Designing a nanobody against a Clostridium JAB domain-containing protein

A lysine marked one end of the binding site on the target, a JAB domain-containing protein from Clostridium. It projected from a helical surface that otherwise mixed mainly glutamates with aliphatic side chains, beside the loop that ended the chain.

Target sequence: MTYKYIKPFYVNFDKEILVAITLDSKNYVTSISIVSIGTINTLHTTPVEVFKTAIITNSISILLVHNHPSGDPTPSKTDIEETLRFVESGELLGIKLLDHIILGDNTFFSFKKNNII

Starting nanobody: QVQLVESGGGLVQAGGSLKVSCAASGRLFRYYNVAWFRQAPGKEREFVSGIDTRGGTDYADSVKGRFTISRDNTKNTVSLQMDSLKPEDTAVYYCAAVVDTGIVSWALSEFDYWGQGTQVTVSS

The predicted pose of the binder on its target:
């Protein structure tokens, strides 16, 4: 389960951390990189920052993960609007955004599982 | 992130028809729920009709059966066809939008983006 794999990475953080996980055509992970710390708003997280590692590694898809320090993984309207920008960017680039996972306290929210993307 | 502009308002006689349109800017319009609200002089803004991202529609009881909402995501428009108009339909009609969160609500406080409004006047 993806949640168990990534949960220890985020334990006890007091800031929002956005991580991009890139995948090749065989679904092997090609990179894991921190895209943003403490700021996930539109002005500081651009499609370039999200997708550049996928381009460099010739990846065909990307998974986004970030945490809510509050412990509540429910996405804000801003989280949703930013995620949609990245879906559109991925479609233009041919690098599919497979899912966006928001981590809370022993729980998570999947955009794909919740049919938002 | 989305800008909305209404058009198509005007003066019409009771029993007549009018179509108002809401044009949206931005590539992400298809992800937004859109609603029409209206405000008559001296009254509070009230819900008229809404259309969600999947084509589901809802109507205030006062307009049900007379008004039809539709959307065209290729043209980034939402339209409200208003038939059998009555003088009490006279108001400024506002288009509003909110990103789909998976839960649909037509409460006025839920909407983040608003147009400038278009005047509809129904004369007797």
């Amino acid at each position: 389960m993806t949640y168990k794999y990534i949960k220890p990475f985020y334990v006890n953080f007091d800031k929002e951390i956005l991580v991009a996980i890139t995948l090749d055509s065989k679904n092997y992970v090609t990179s894991i990189s921190i895209v943003s710390i403490g700021t996930i708003n539109t002005l500081h997280t651009t499609p370039v920052e999200v997708f550049k590692t996928a381009i460099i590694t010739n990846s065909i898809s990307i998974l986004l993960v970030h945490n809510h320090p509050s412990g509540d993984p429910t996405p804000s309207k801003t989280d949703i609007e930013e995620t949609l920008r990245f879906v559109e960017s991925g479609e233009l680039l041919g690098i599919k955004l497979l899912d966006h996972i928001i981590l809370g306290d022993n729980t998570f929210f999947s955009f794909k599982k919740n049919n938002i993307i | 992130q989305v800008q909305l502009v209404e058009s198509g308002g005007g003066l019409v006689q009771a029993g007549g028809s009018l179509k108002v349109s809401c044009a949206a800017s931005g590539r992400l319009f298809r992800y937004y729920n859109v609603a029409w609200f209206r405000q008559a002089p001296g009254k509070e803004r009230e819900f008229v009709s809404g259309i969600d991202t999947r084509g589901g529609t809802d109507y205030a009881d006062s307009v049900k059966g007379r008004f039809t909402i539709s959307r065209d995501n290729t043209k980034n428009t939402v339209s409200l066809q208003m038939d059998s108009l009555k003088p009490e339909d006279t108001a400024v009609y506002y288009c509003a939008a909110v990103v789909d969160t998976g839960i649909v609500s037509w409460a006025l406080s839920e909407f983040d983006y608003w147009g400038q409004g278009t005047q509809v006047t129904v004369s007797s």

Residues were numbered sequentially along each chain, not by an antibody scheme. Every structure and every effect on binding described here came from computation, not from experiment.

In the starting model, the binder's CDR3 surrounded that lysine, K77, with V98, V99, E110 and D112, while T101 rested on target I80. Binder Y32 and Y113 hydrogen-bonded to target E81. In CDR1, L28 and Y31 lay against target L84, and R27 and R30 faced an acidic patch formed by target E88 and E91. From CDR2, R54 reached the backbone of target N115. Each design below changed the binder and was compared with the reference, meaning the best design up to that point, initially the starting nanobody.

1. R27K/L28I/R30S/D100P was predicted to bind far worse. In the reference, both arginines formed salt bridges with the target's acidic patch, and L28 lay against target L84, R85 and E88. The variant could not be placed reliably, so its contacts were unknown. Lost charge at position 30 or a proline constraining CDR3 might have contributed.

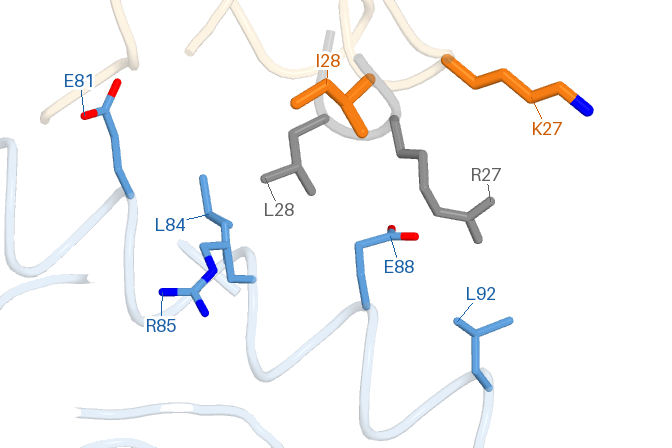
Binder changes L28I and R27K, overlaid on the reference pose, with old side chains gray, new ones orange, and target E81, L84, R85, E88 and L92 blue. In every panel, a dashed line is a polar contact in that particular model; the description keeps to bonds found in a majority of the models.

2. R30F/Y31G/Y32L/T101K gave a much poorer predicted binder. These changes replaced side chains along the whole helical face, including the salt-bridging R30, the ring on target L84 and the hydroxyl bonded to target E81. No dependable binding mode emerged, and the loss could not be assigned to any one change.

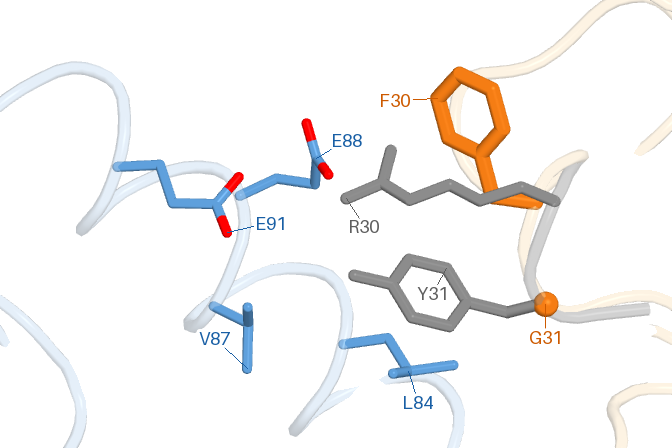
R30F and Y31G, superimposed on the reference pose beside target L84, V87, E88 and E91.

3. Y31F/Y32D/T101I/D112E was predicted to be highly deleterious. Y32 had hydrogen-bonded to target E81, and an aspartate there would plausibly repel that glutamate. This remained an inference, since the new pose was uncertain and the binder's partners for target L84, I80 and K77 had also changed.

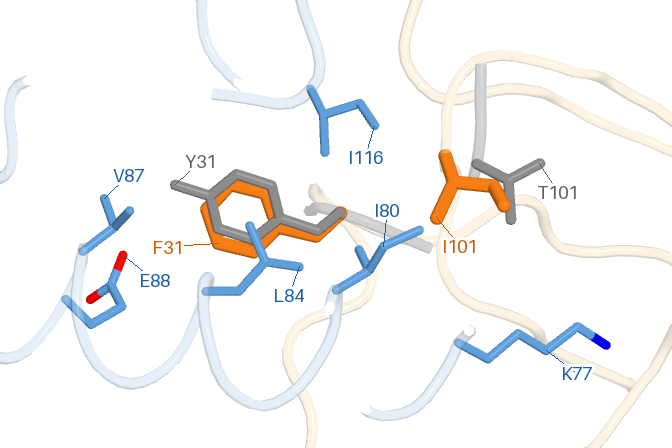
T101I and Y31F, laid onto the reference pose with target K77, I80, L84, V87, E88 and I116.

4. R27H was predicted to be neutral, and the reference stayed as it was. Histidine leaned against target E88 where arginine had formed a salt bridge. That ion pair apparently contributed little, as often happens at protein surfaces, where water competes for both charges.

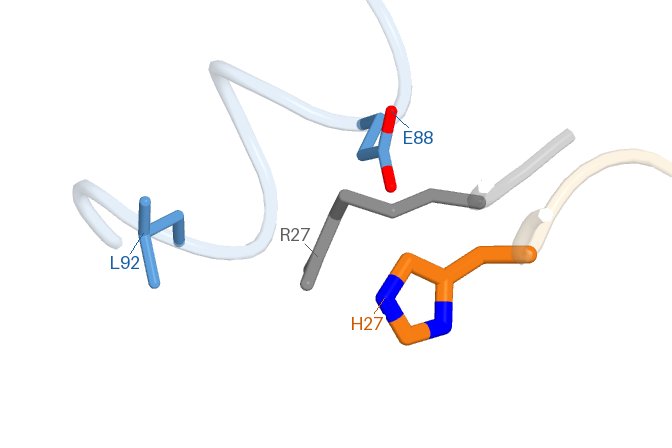
R27H beside target E88 and L92.

5. D100N was predicted to bind better and became the reference. The CDR3 aspartate had only grazed target I80 and I116, whereas asparagine hydrogen-bonded to the backbone of target N115. Binder E110 also gained a salt bridge with target K77. An amide is about the size of a carboxylate but is uncharged and can donate hydrogen bonds, which probably suited the target's terminal loop.

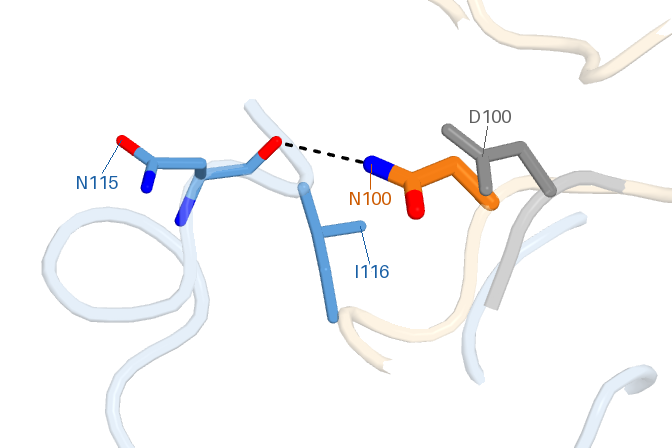
D100N with target N115 and I116.

6. N100K was predicted to be severely damaging. Lysine retained a hydrogen bond to the backbone of target N115 and added packing against target I116, so the contacts did not explain the result. One possibility was that a long, charged side chain was costly to accommodate where a compact, neutral one had fitted.

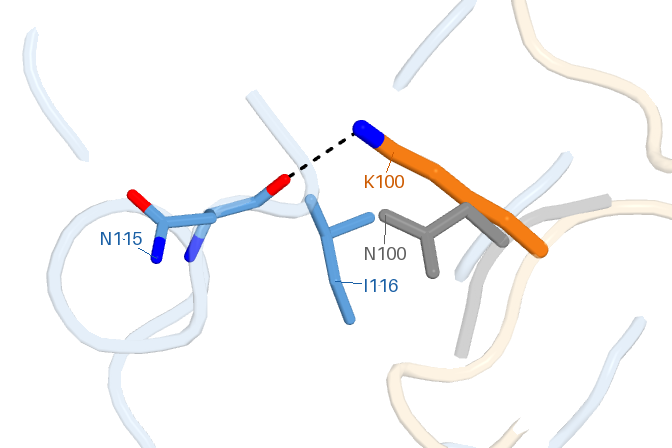
N100K next to target N115 and I116.

7. R54S, in CDR2, was predicted to be tolerated, with no gain to carry forward. In the current reference the arginine only brushed target N115, and serine made no lasting contact. Giving up so marginal an interaction seemed to cost little.

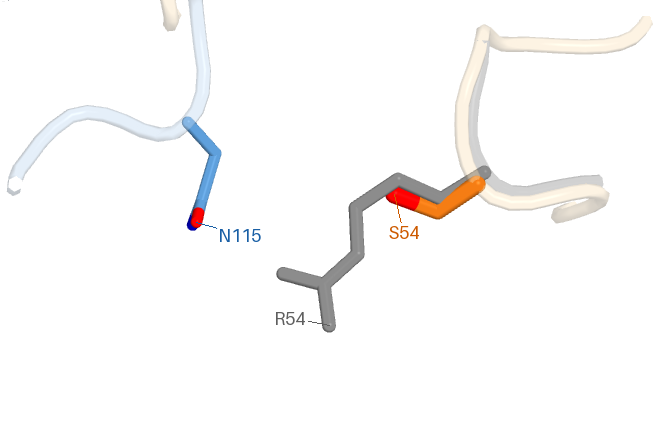
R54S near target N115.

8. L28Y/R30N/T101N/D112E produced a far poorer predicted binder. L28 and T101 had rested on target L84 and I80, respectively, while R30 and D112 had paired with target E91 and K77. Altered shape at the packing sites or altered charge pairing could have been responsible, but no trustworthy pose was available to distinguish them.

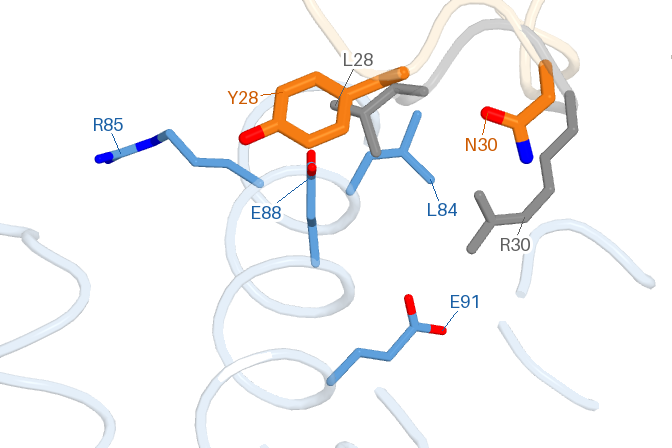
L28Y and R30N with target L84, R85, E88 and E91.

9. R27G was predicted to bind about as well as the reference and was not kept. Arginine had packed against target E88 and formed salt bridges with E88 and E91, whereas glycine scarcely reached E88. The salt bridge from binder E110 to target K77 also disappeared. Interactions that looked substantial in the model thus appeared dispensable.

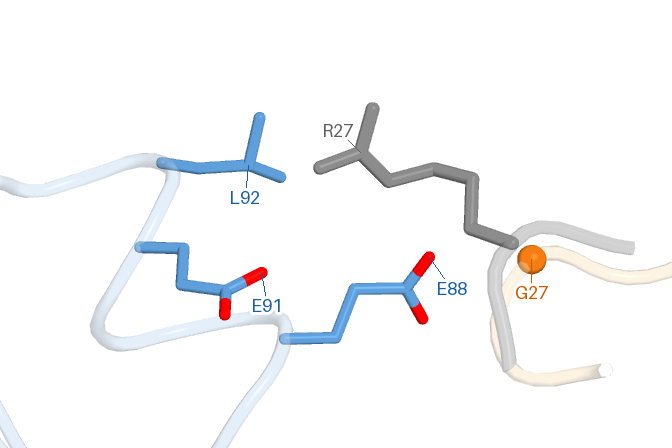
R27G facing target E88, E91 and L92.

10. T101V was predicted to be deleterious. Valine, similar to threonine in shape, still sat on target I80, but target K77 lost its packing with binder V98 and its salt bridge with binder E110. Since that bridge had been lost harmlessly in design 9, it was unlikely to be the whole cause. The threonine hydroxyl may have helped to position CDR3.

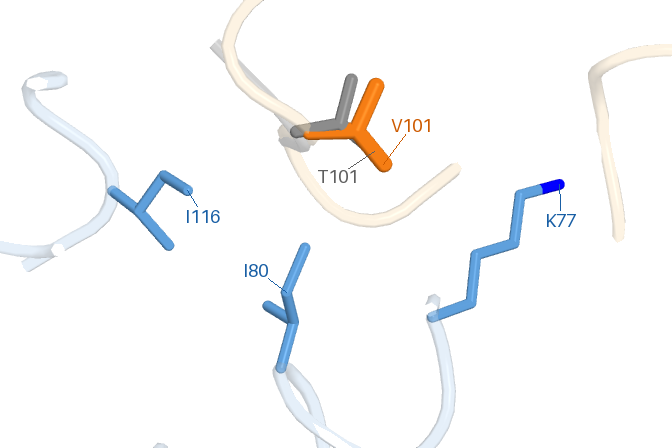
T101V among target K77, I80 and I116.

11. With N100G, the nanobody was predicted to bind worse. The hydrogen bond to the backbone of target N115 vanished, leaving only glancing contact with target I80 and I116, much as with the original aspartate. This supported a role for the amide, although glycine might also have loosened the loop.

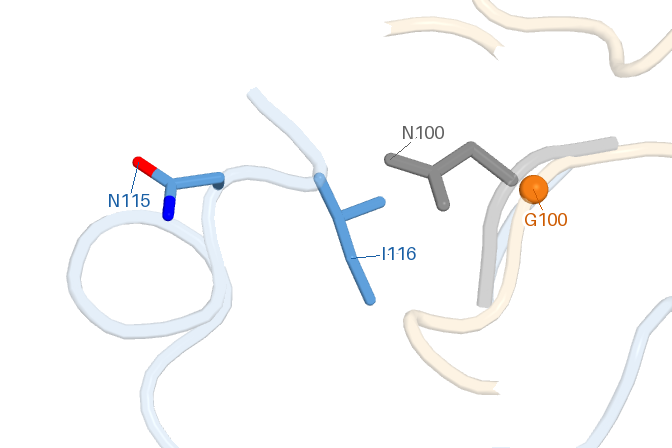
N100G alongside target N115 and I116.

12. R27A/R30D/R54N/T101E was predicted to be strongly damaging. The variant had no reliable pose. R30D put a negative charge where arginine had paired with target E91, and T101E put another where threonine had met the nonpolar target I80. These were the likelier causes, since positions 27 and 54 had tolerated other changes, but neither was tested alone.

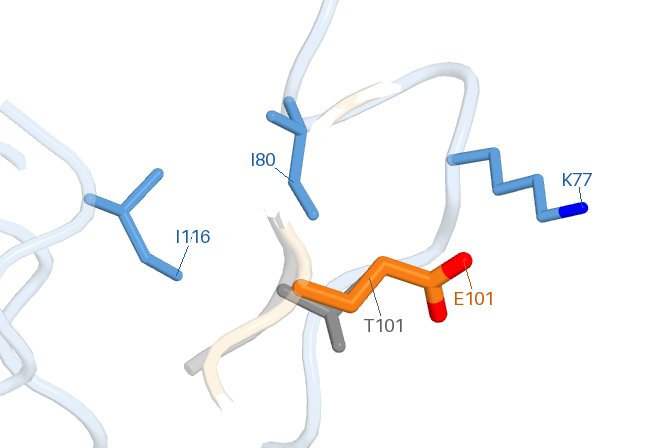
T101E with target K77, I80 and I116.

13. Y113N made a poorer predicted binder. This CDR3 tyrosine had both packed against target E81 and hydrogen-bonded to it, while the shorter asparagine held no stable contact. Binder Y32 lost its own bond to E81 as well, suggesting that the tyrosines supported one another around the glutamate.

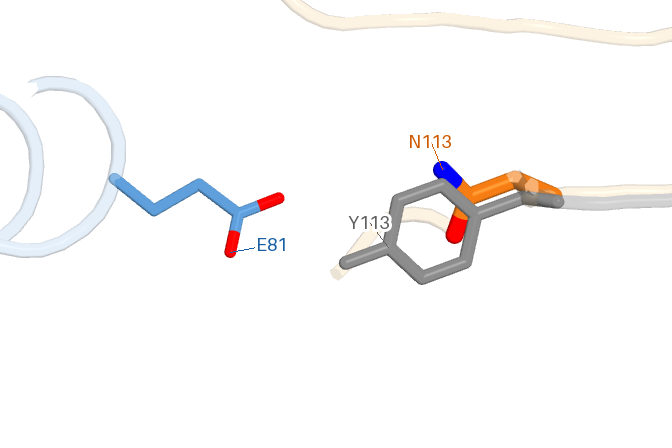
Y113N and target E81.

14. L28S/Y32T/G102Q/E110Y was predicted to bind much worse. The CDR1 changes shortened side chains that had reached target L84 and E81. In CDR3, glutamine added bulk where glycine had skimmed target N114 and I116, and tyrosine removed a charge that had paired with target K77. The complex was too uncertain to show which mattered.

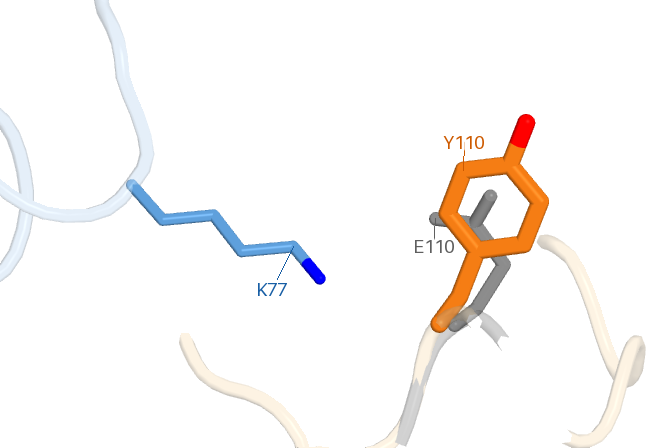
E110Y, overlaid on the reference pose next to target K77.

15. R27N was predicted to be neutral and left the reference in place. A hydrogen bond to target E88 replaced the arginine's salt bridges with E88 and E91. Once more, the acidic patch did not seem to require a positive charge from this position.

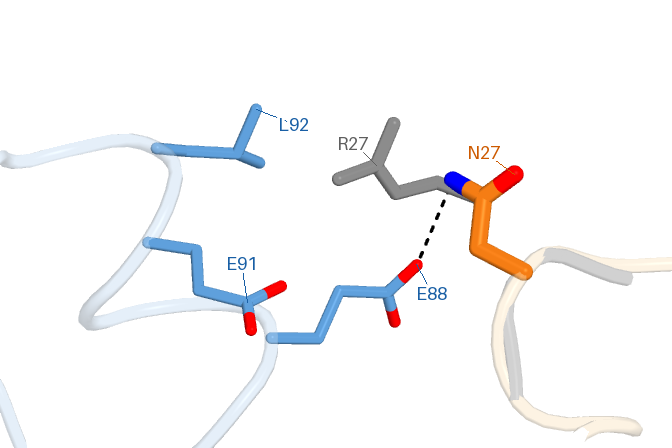
R27N near target E88, E91 and L92.

16. R27K was neither a better nor a poorer predicted binder, so arginine stayed. Lysine preserved the charge but made only faint contact with target E88. Its tolerance here suggested that the large loss in design 1 arose from the other changes or from their combination.

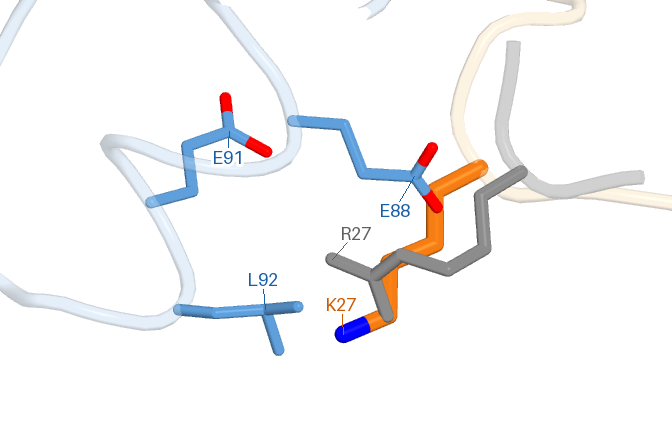
R27K opposite target E88, E91 and L92.

17. Y31F/Y32V/R54T/N100I was predicted to be very deleterious. Y32V and N100I removed the groups that had hydrogen-bonded to target E81 and the backbone of target N115, while the other changes affected contacts with target L84 and N115. Losing the hydrogen bonds was a plausible cause, though the variant could not be positioned with confidence.

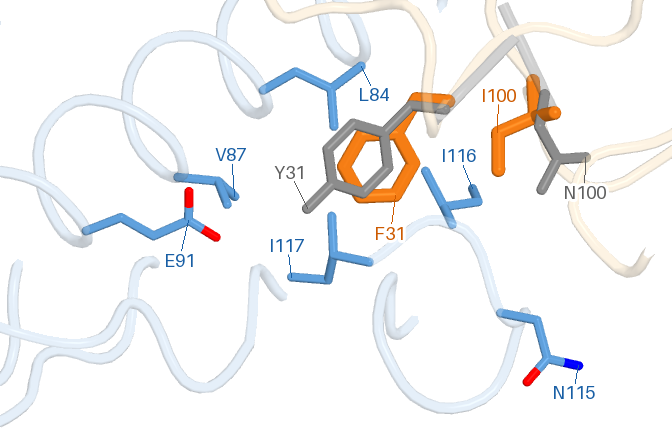
Y31F and N100I, superimposed on the reference pose with target L84, V87, E91, N115, I116 and I117.

18. Y31F/D58E/V98A/I103V was predicted to be beneficial and became the reference. Y31 had contacted target L84, whereas F31 also reached target V87 and I117, a nonpolar patch that plausibly suited a ring without a hydroxyl. A98 gave up the valine's packing on target K77, and binder T101 gained contact with that lysine. Binder positions 58 and 103 had no persistent target contact before or after. Y31F was an attractive explanation, but no design isolated it, and it had also appeared in the far poorer designs 3 and 17.

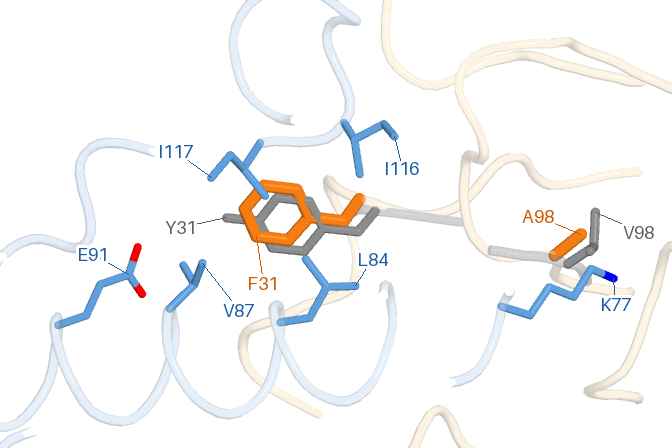
Y31F and V98A with target K77, L84, V87, E91, I116 and I117.

Design 18 was the best overall, carrying Y31F/D58E/V98A/D100N/I103V relative to the start. It was predicted to bind far better than the starting nanobody, with moderate confidence in the modelled interface.

Final nanobody: QVQLVESGGGLVQAGGSLKVSCAASGRLFRFYNVAWFRQAPGKEREFVSGIDTRGGTEYADSVKGRFTISRDNTKNTVSLQMDSLKPEDTAVYYCAAAVNTGVVSWALSEFDYWGQGTQVTVSS

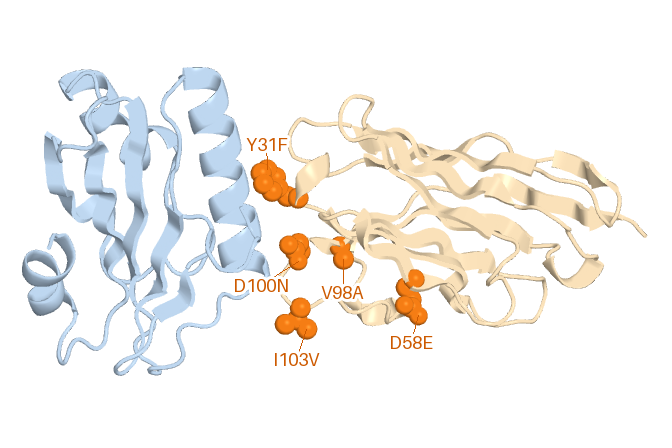
The whole final complex, with the target pale blue, the binder pale orange and the side chains that differ from the start as orange spheres.

Taken together, the predictions favored a binder that followed the alternating charged and nonpolar patches of the target's helical face and also reached its terminal loop. Single changes gave the clearest preferences, all in CDR3: a compact, neutral asparagine at 100 for the backbone of target N115, threonine rather than valine at 101 against target I80, and tyrosine at 113, which shared target E81 with binder Y32.

Other preferences rested on modelled contacts and combined changes, and were less certain. The best design placed hydrophobic L28 and F31 around target L84, a positive R30 opposite target E91, V99 against target K77, I80 and E81, and acidic E110 and D112 beside K77. Binder position 27 accepted every replacement tried alone, and 54 accepted serine. The predictions favored avoiding a charged residue or glycine at 100, loss of the hydroxyl at 101, a short side chain at 113, and simultaneous replacement of several residues that carried the interface.